The starting design is a 66-residue, two-helix minibinder set against a DUF2378 family protein from a Myxococcales bacterium.

Target: MSGGVPMVAGSNLTVSRRVARDIVGPVVFEAVLAELSSEERASYMDSTAVSWVPVAHIDAVMERLAQRSGRVPEELVMELTRRVQEEMLHTLYRVLMRVTTDAALIERTQTFYAKVYDTGTLSSVFPAPGRCEVTLSGWPSISNLQIAGLGAGVETTLRCAGRKEARVHGRRADDGAFYQCAWRR

Starting design: GEEERELMAAWDEMERKLAKWAKKWLKVVKENGGVTEKQAEEALNEADEIWAEYFKKRDKIYAKHA

Here is the predicted structure of the unmutated complex.
């Protein structure tokens, strides 16, 4: 496995490619593919559910998609992440997670993160009911796109799990990122 | 290569187990008109165990081909 380059499992790339194409349109999508280096294109197009993908390659694709479609890169990544997460969450998980505790929901997210990312660690505290603070540590070089995408992922999970009006605001921190999460009880 | 084929086989096995798990619990949801918090915890723990089994197999496959 990689020792220095941040990697992520390719488990959602099939859905992610389709949703990205839907958001920006087929003409823009194909133009971006043509602009990628062969290594970037292979990572994005040929990876499977069990592949490890350099995060930087995903970022490069997202930046080009945003540029060619006249979108703010972070906003594109957040929209993409929301739609992919909504599509990939099985209906049963939504039913089950709506009746679990908030702490259990977040803990499962932390555990899964640790298995699909090779860089960084999520931790959390609950300062009040309906509020959570999540810290990403061990990834000081994390891109603004990844900060935004992870925030949108947590937000979407909370919303799909019945935490109504969930909002997640992320920002860069010294060793990675920090997220303030809030929802209606 | 062989590592990727082994990884995909483990992934496919996990997906089959998750499909059976989902069929089981969707039946419970239908019959009861939902689930209790205890039932949801049990169901989620079962799914977590299926994922954990996959990750253990993945780690063994990585070690085998290291």

The binder's first helix lays Leu7, Met8 and Trp11 against target loop residue Val50, while Trp21, Trp25, Leu26 and Val29 cover a hydrophobic helical patch around target Leu92. The second helix runs from target Leu96 past Arg108 to Lys115 and Trp52. All structures and effects here come from comparing computed complexes, and none is measured. Each mutant is made from, and compared with, the working design, the best so far.

The double mutation of glutamate 4 to aspartate and glutamate 37 to glutamine appears inconsequential for predicted binding. On the first helix, the shorter Asp4 loses the hydrogen bond to target Thr48, suggesting that bond is dispensable. On the second, Gln37 only grazes the target near Val99, much as glutamate does. Neither is kept.

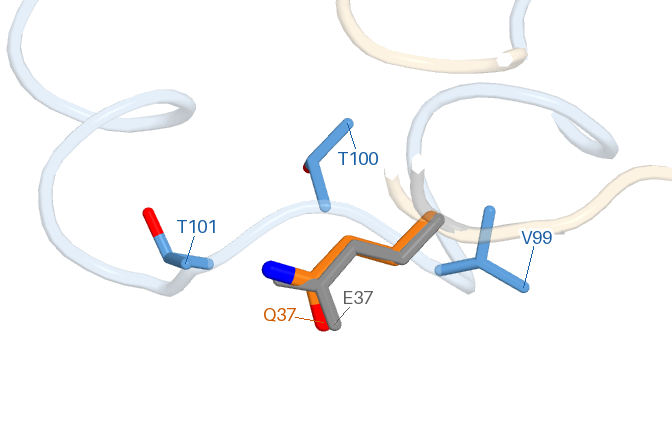
Glutamate 37 to glutamine near target Val99, Thr100 and Thr101, with the old side chain gray, the new one orange and target residues blue. Only one of the repeated predictions is pictured each time, with dashes for its possible hydrogen bonds; a bond that most other predictions lack is treated as absent in the text.

For methionine 8 to glutamine, the predicted consequence for complex formation is a gain. Met8 rests on target Val50, whereas Gln8 only brushes Val50 and Thr48. A polar amide may suit this loop edge, though the contacts do not explain the improvement. This becomes the working design.

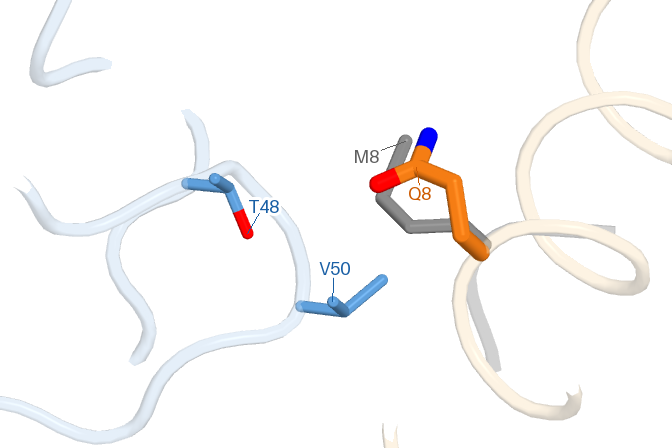
Methionine 8 to glutamine beside target Thr48 and Val50.

The glutamate 37 to leucine form is expected to grip the target about as tightly. Leu37 still only skims target Val99. Binder Ala40 gains contact with Val99, while binder Glu41 loses the salt bridge it makes to target Arg108 in the working design. The mutation is dropped.

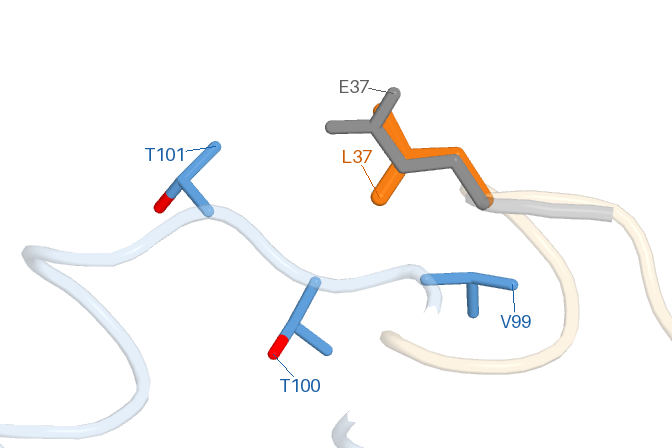
Glutamate 37 to leucine near target Val99, Thr100 and Thr101.

Aspartate 48 to glutamate with phenylalanine 55 to leucine, both on the second helix, is predicted to weaken binding greatly. Glu48 preserves the salt bridge to target Arg108, but Leu55 scarcely reaches target Lys115, and binder Arg58 loses its hydrogen bond to that lysine's backbone. Either the longer acid or the missing ring could be responsible.

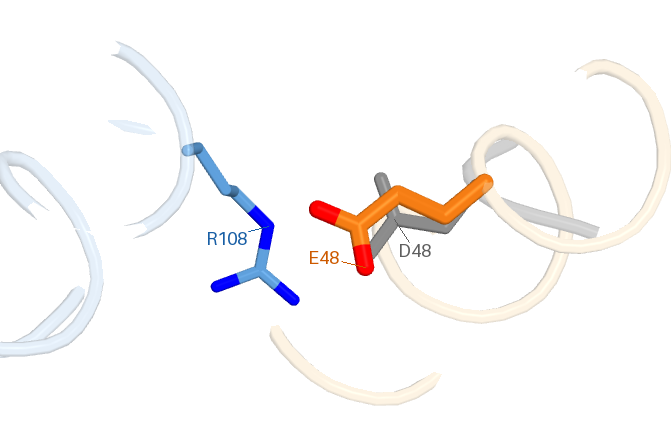
Aspartate 48 to glutamate beside target Arg108.

Glutamate 41 to threonine with asparagine 45 to isoleucine appears detrimental to modelled binding. The original second-helix residues give target Arg108 a salt bridge and a hydrogen bond, and neither replacement engages the target. Removing both polar partners without compensation probably leaves the arginine less well satisfied.

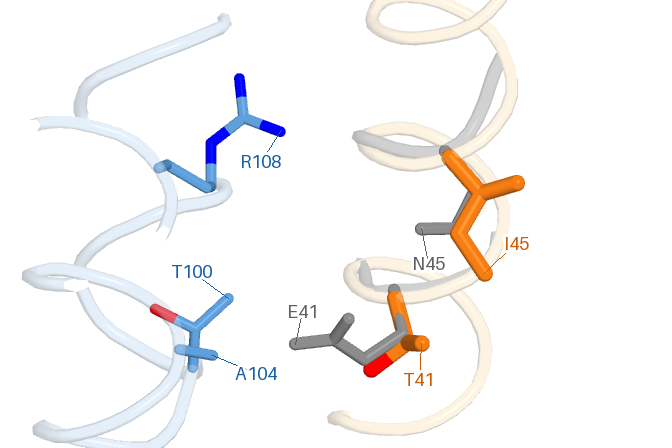
Glutamate 41 to threonine and asparagine 45 to isoleucine, with target Thr100, Ala104 and Arg108.

Glutamate 37 to lysine makes essentially no difference to predicted complex formation and is not kept. Both side chains just brush target Val99 and Thr101, so the position seems too peripheral for a charge reversal to matter.

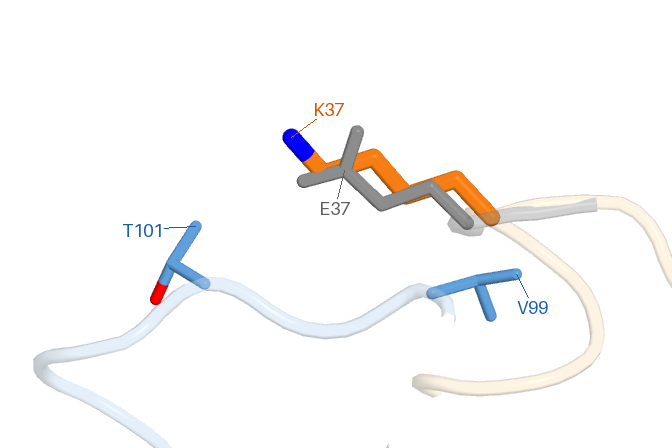
Glutamate 37 to lysine near target Val99 and Thr101.

The mutant combining aspartate 48 to glutamine and tyrosine 62 to valine is expected to grip far less tightly. Glutamine lacks the charge that pairs with target Arg108, and valine, near the end of the second helix, lacks the hydroxyl to bond with target Trp52. The modelled placement is too uncertain to read new contacts or divide the blame.

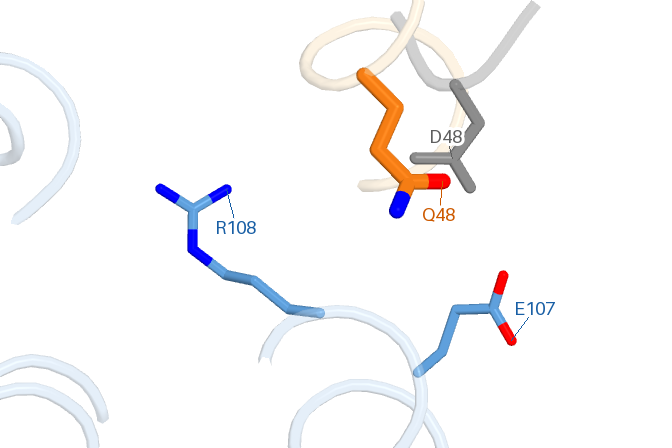
Aspartate 48 to glutamine, with target Glu107 and Arg108.

Arginine 58 to tyrosine is predicted to weaken binding. Tyr58 trades the hydrogen bond to the target Lys115 backbone for one to Trp52, which binder Tyr62 then loses. Binder Glu41 also parts from target Arg108, and Leu44 from Thr100. The new bond seems merely to replace an existing one, at a cost elsewhere.

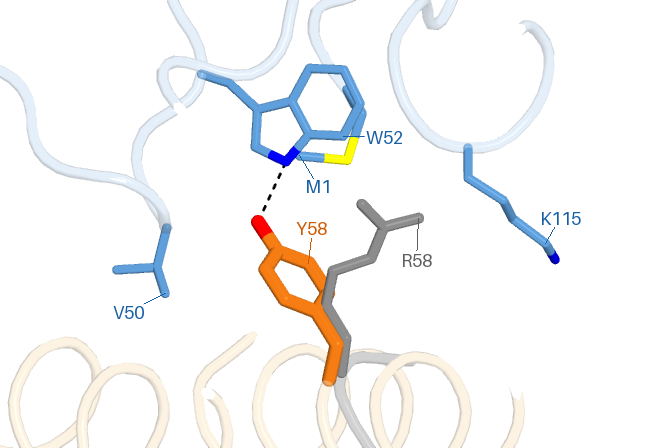
Arginine 58 to tyrosine among target Met1, Val50, Trp52 and Lys115.

Leucine 26 to glutamate with leucine 44 to serine appears harmful to computed binding. Glu26 still lies against target Leu92, but brings charge to a hydrophobic surface. Leu44, on the second helix, spans target Tyr93, Leu96, Thr100 and Arg108, whereas Ser44 only grazes Arg108. Binder Arg58 and Tyr62 also lose their hydrogen bonds. Either mutation could contribute.

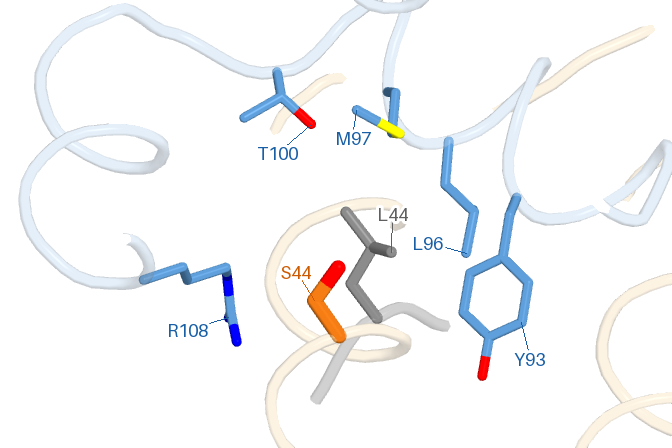
Leucine 44 to serine, facing target Tyr93, Leu96, Met97, Thr100 and Arg108.

For leucine 44 to alanine with aspartate 48 to asparagine, the predicted consequence is a large loss. Ala44 falls short of the target, and neutral Asn48 retains only a glancing contact with target Arg108. Binder Glu41 and Asn45 release that arginine too, so hydrophobic packing and charge pairing disappear together.

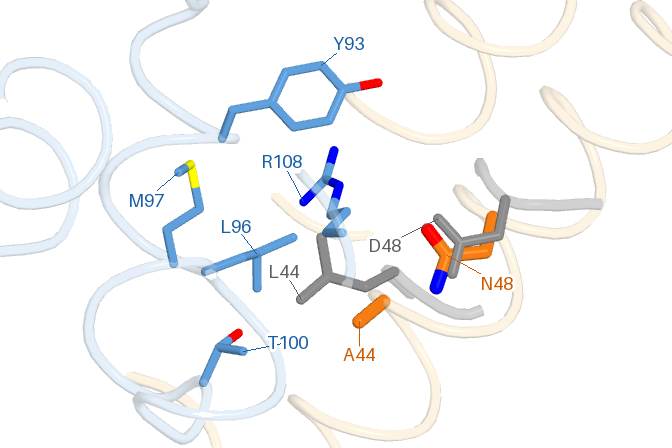
Leucine 44 to alanine and aspartate 48 to asparagine, with target Tyr93, Leu96, Met97, Thr100 and Arg108.

The leucine 44 to valine form is expected to hold the target less tightly. Val44 contacts target Leu96, Met97 and Arg108 but gives up Tyr93 and Thr100, and binder Glu41 and Asn45 again release Arg108. A short, branched side chain apparently underfills this site.

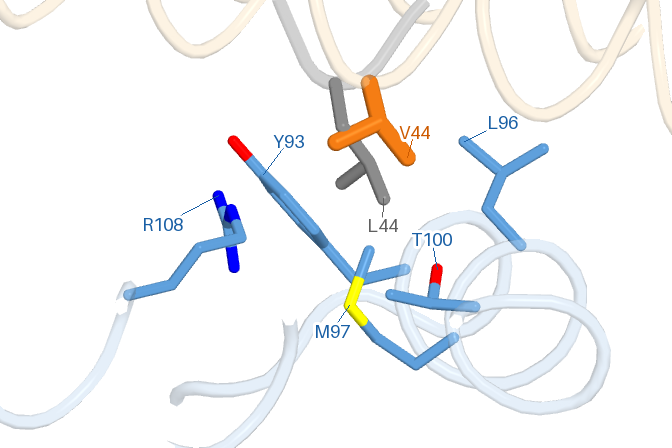
Leucine 44 to valine, facing target Tyr93, Leu96, Met97, Thr100 and Arg108.

Leucine 44 to tryptophan is predicted to strengthen binding. Trp44 keeps target Tyr93, Leu96 and Arg108, adds Met97 and hydrogen-bonds to Thr100. The broad indole, with its NH donor, plausibly fills the site well enough to outweigh losing the bonds from binder Glu41 and Asn45 to Arg108. This becomes the working design.

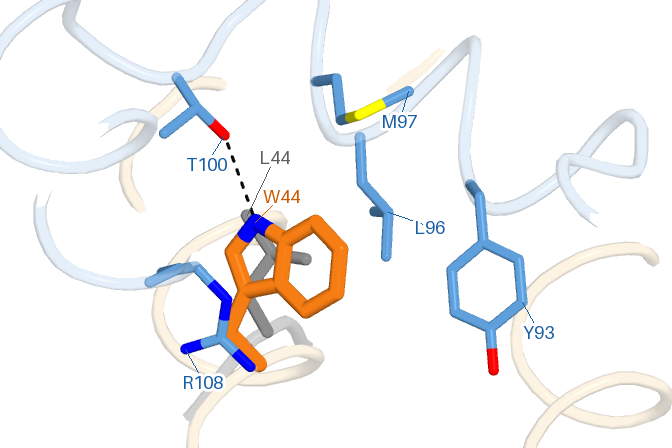
Leucine 44 to tryptophan, facing target Tyr93, Leu96, Met97, Thr100 and Arg108.

Tryptophan 11 to valine with valine 29 to leucine, both on the first helix, appears strongly detrimental to predicted binding. Val11 keeps target Val50 but loses Ala49, while Leu29 meets target Val95 as valine does. Reduced coverage of the loop is a plausible cause, though crowding by Leu29 cannot be excluded.

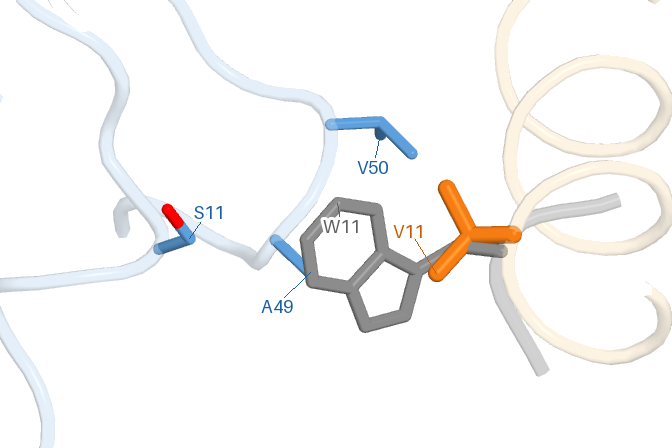
Tryptophan 11 to valine beside target Ser11, Ala49 and Val50.

Tryptophan 44 to phenylalanine with tyrosine 62 to phenylalanine brings a large loss in modelled complex formation. Phe44 retains the packing but cannot hydrogen-bond to target Thr100, and Phe62, lacking the hydroxyl, leaves target Trp52. Binder Asn45 regains Arg108, apparently without compensating. The rings' polar groups may matter, but their shares are unresolved.

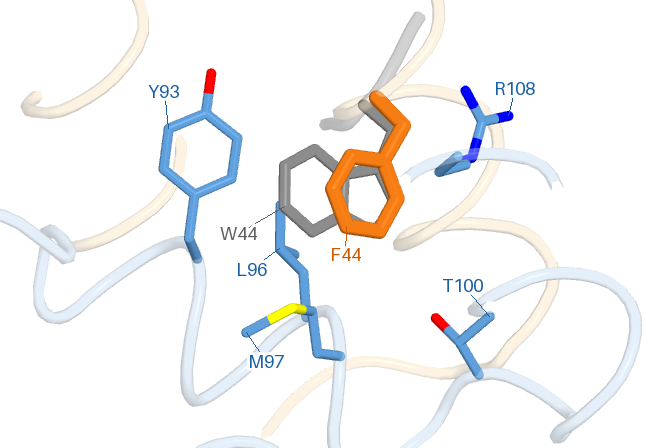
Tryptophan 44 to phenylalanine, facing target Tyr93, Leu96, Met97, Thr100 and Arg108.

The mutant carrying tryptophan 21 to lysine and leucine 26 to phenylalanine is expected to grip much less tightly. Trp21 covers target Leu92, Tyr93 and Leu96, whereas Lys21 merely brushes Leu92. Phe26 shifts from Leu92 to Thr91. Binder Ala22 moves against both, but probably cannot replace a large aromatic over this hydrophobic patch.

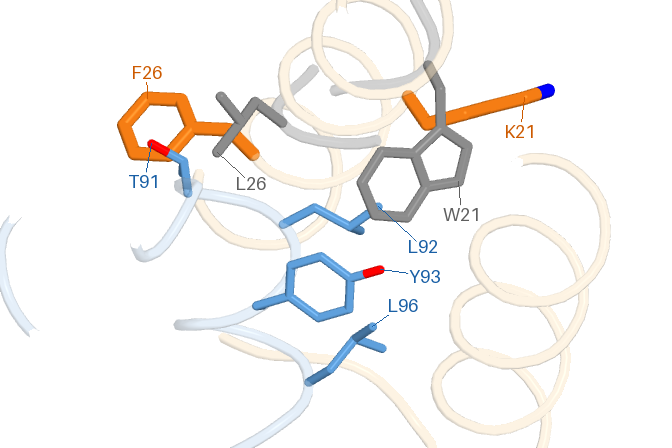
Tryptophan 21 to lysine and leucine 26 to phenylalanine, with target Thr91, Leu92, Tyr93 and Leu96.

Methionine 14 to lysine with alanine 47 to glutamine is predicted to strengthen binding. Position 14, on the first helix, stays clear of the target either way. On the second, Gln47 reaches where alanine cannot, hydrogen-bonding to target Tyr93 and Arg108, and binder Trp51 settles against target Lys115. The contacts point to glutamine, although it is not tested alone. Both mutations enter the working design.

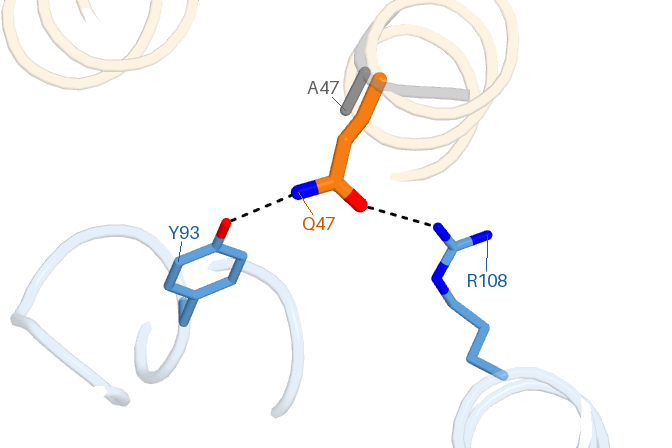
Alanine 47 to glutamine beside target Tyr93 and Arg108.

Tryptophan 44 to isoleucine appears very damaging to computed binding. Ile44 keeps target Leu96 and Met97 but loses Tyr93, Arg108 and the Thr100 hydrogen bond. Binder Trp21 and Gln47 also lose Tyr93, suggesting that the indole supports its neighbours' contacts. Tryptophan stays.

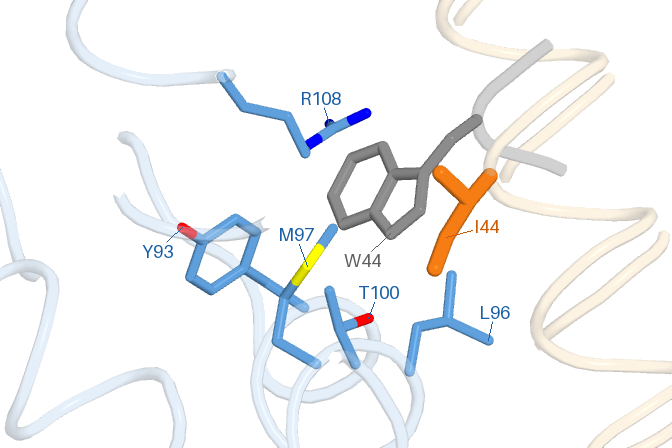
Tryptophan 44 to isoleucine, facing target Tyr93, Leu96, Met97, Thr100 and Arg108.

Glutamate 37 to lysine, in this newer background, again makes no real difference to predicted complex formation. Lys37 grazes only target Val99, where glutamate also skims Thr101, and is not kept.

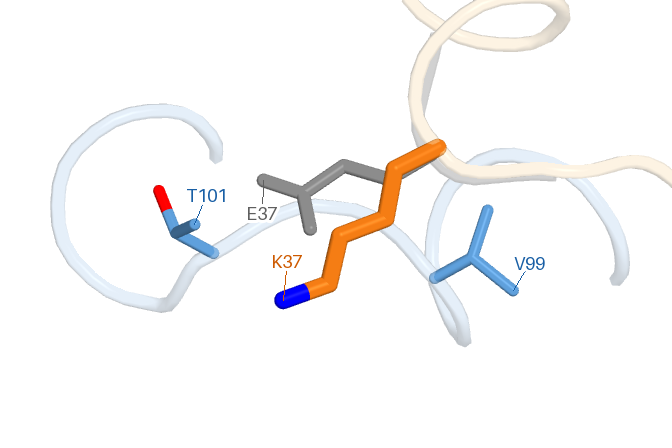
Glutamate 37 to lysine near target Val99 and Thr101.

The best design overall carries methionine 8 to glutamine, methionine 14 to lysine, leucine 44 to tryptophan and alanine 47 to glutamine. It is predicted to bind far better than the start, with a confidently modelled interface.

Final design: GEEERELQAAWDEKERKLAKWAKKWLKVVKENGGVTEKQAEEAWNEQDEIWAEYFKKRDKIYAKHA

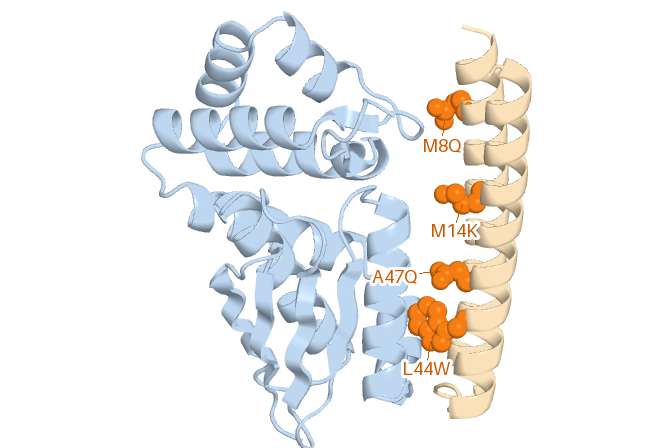
The final complex, with the target pale blue, the binder pale orange and side chains that differ from the start as orange spheres.

Against this target, the predictions favor broad hydrophobic coverage of the Leu92 to Met97 helix, with polar partners for Arg108. The clearest preference is tryptophan at binder position 44, filling the site around target Tyr93, Leu96 and Met97 and bonding to Thr100. Glutamine 8 is also favored on its own. Paired mutations support, less directly, glutamine 47 bridging target Tyr93 and Arg108, aspartate 48 opposite Arg108, and large aromatics at binder positions 11, 21 and 55, facing the Val50 loop, the Leu92 patch and Lys115. Binder position 37 tolerates every replacement tried.

The predictions disfavor small or branched aliphatic replacements at binder position 44, tyrosine at 58, and mutants that put charge on the hydrophobic patch or strip Arg108 of partners without offering anything in return.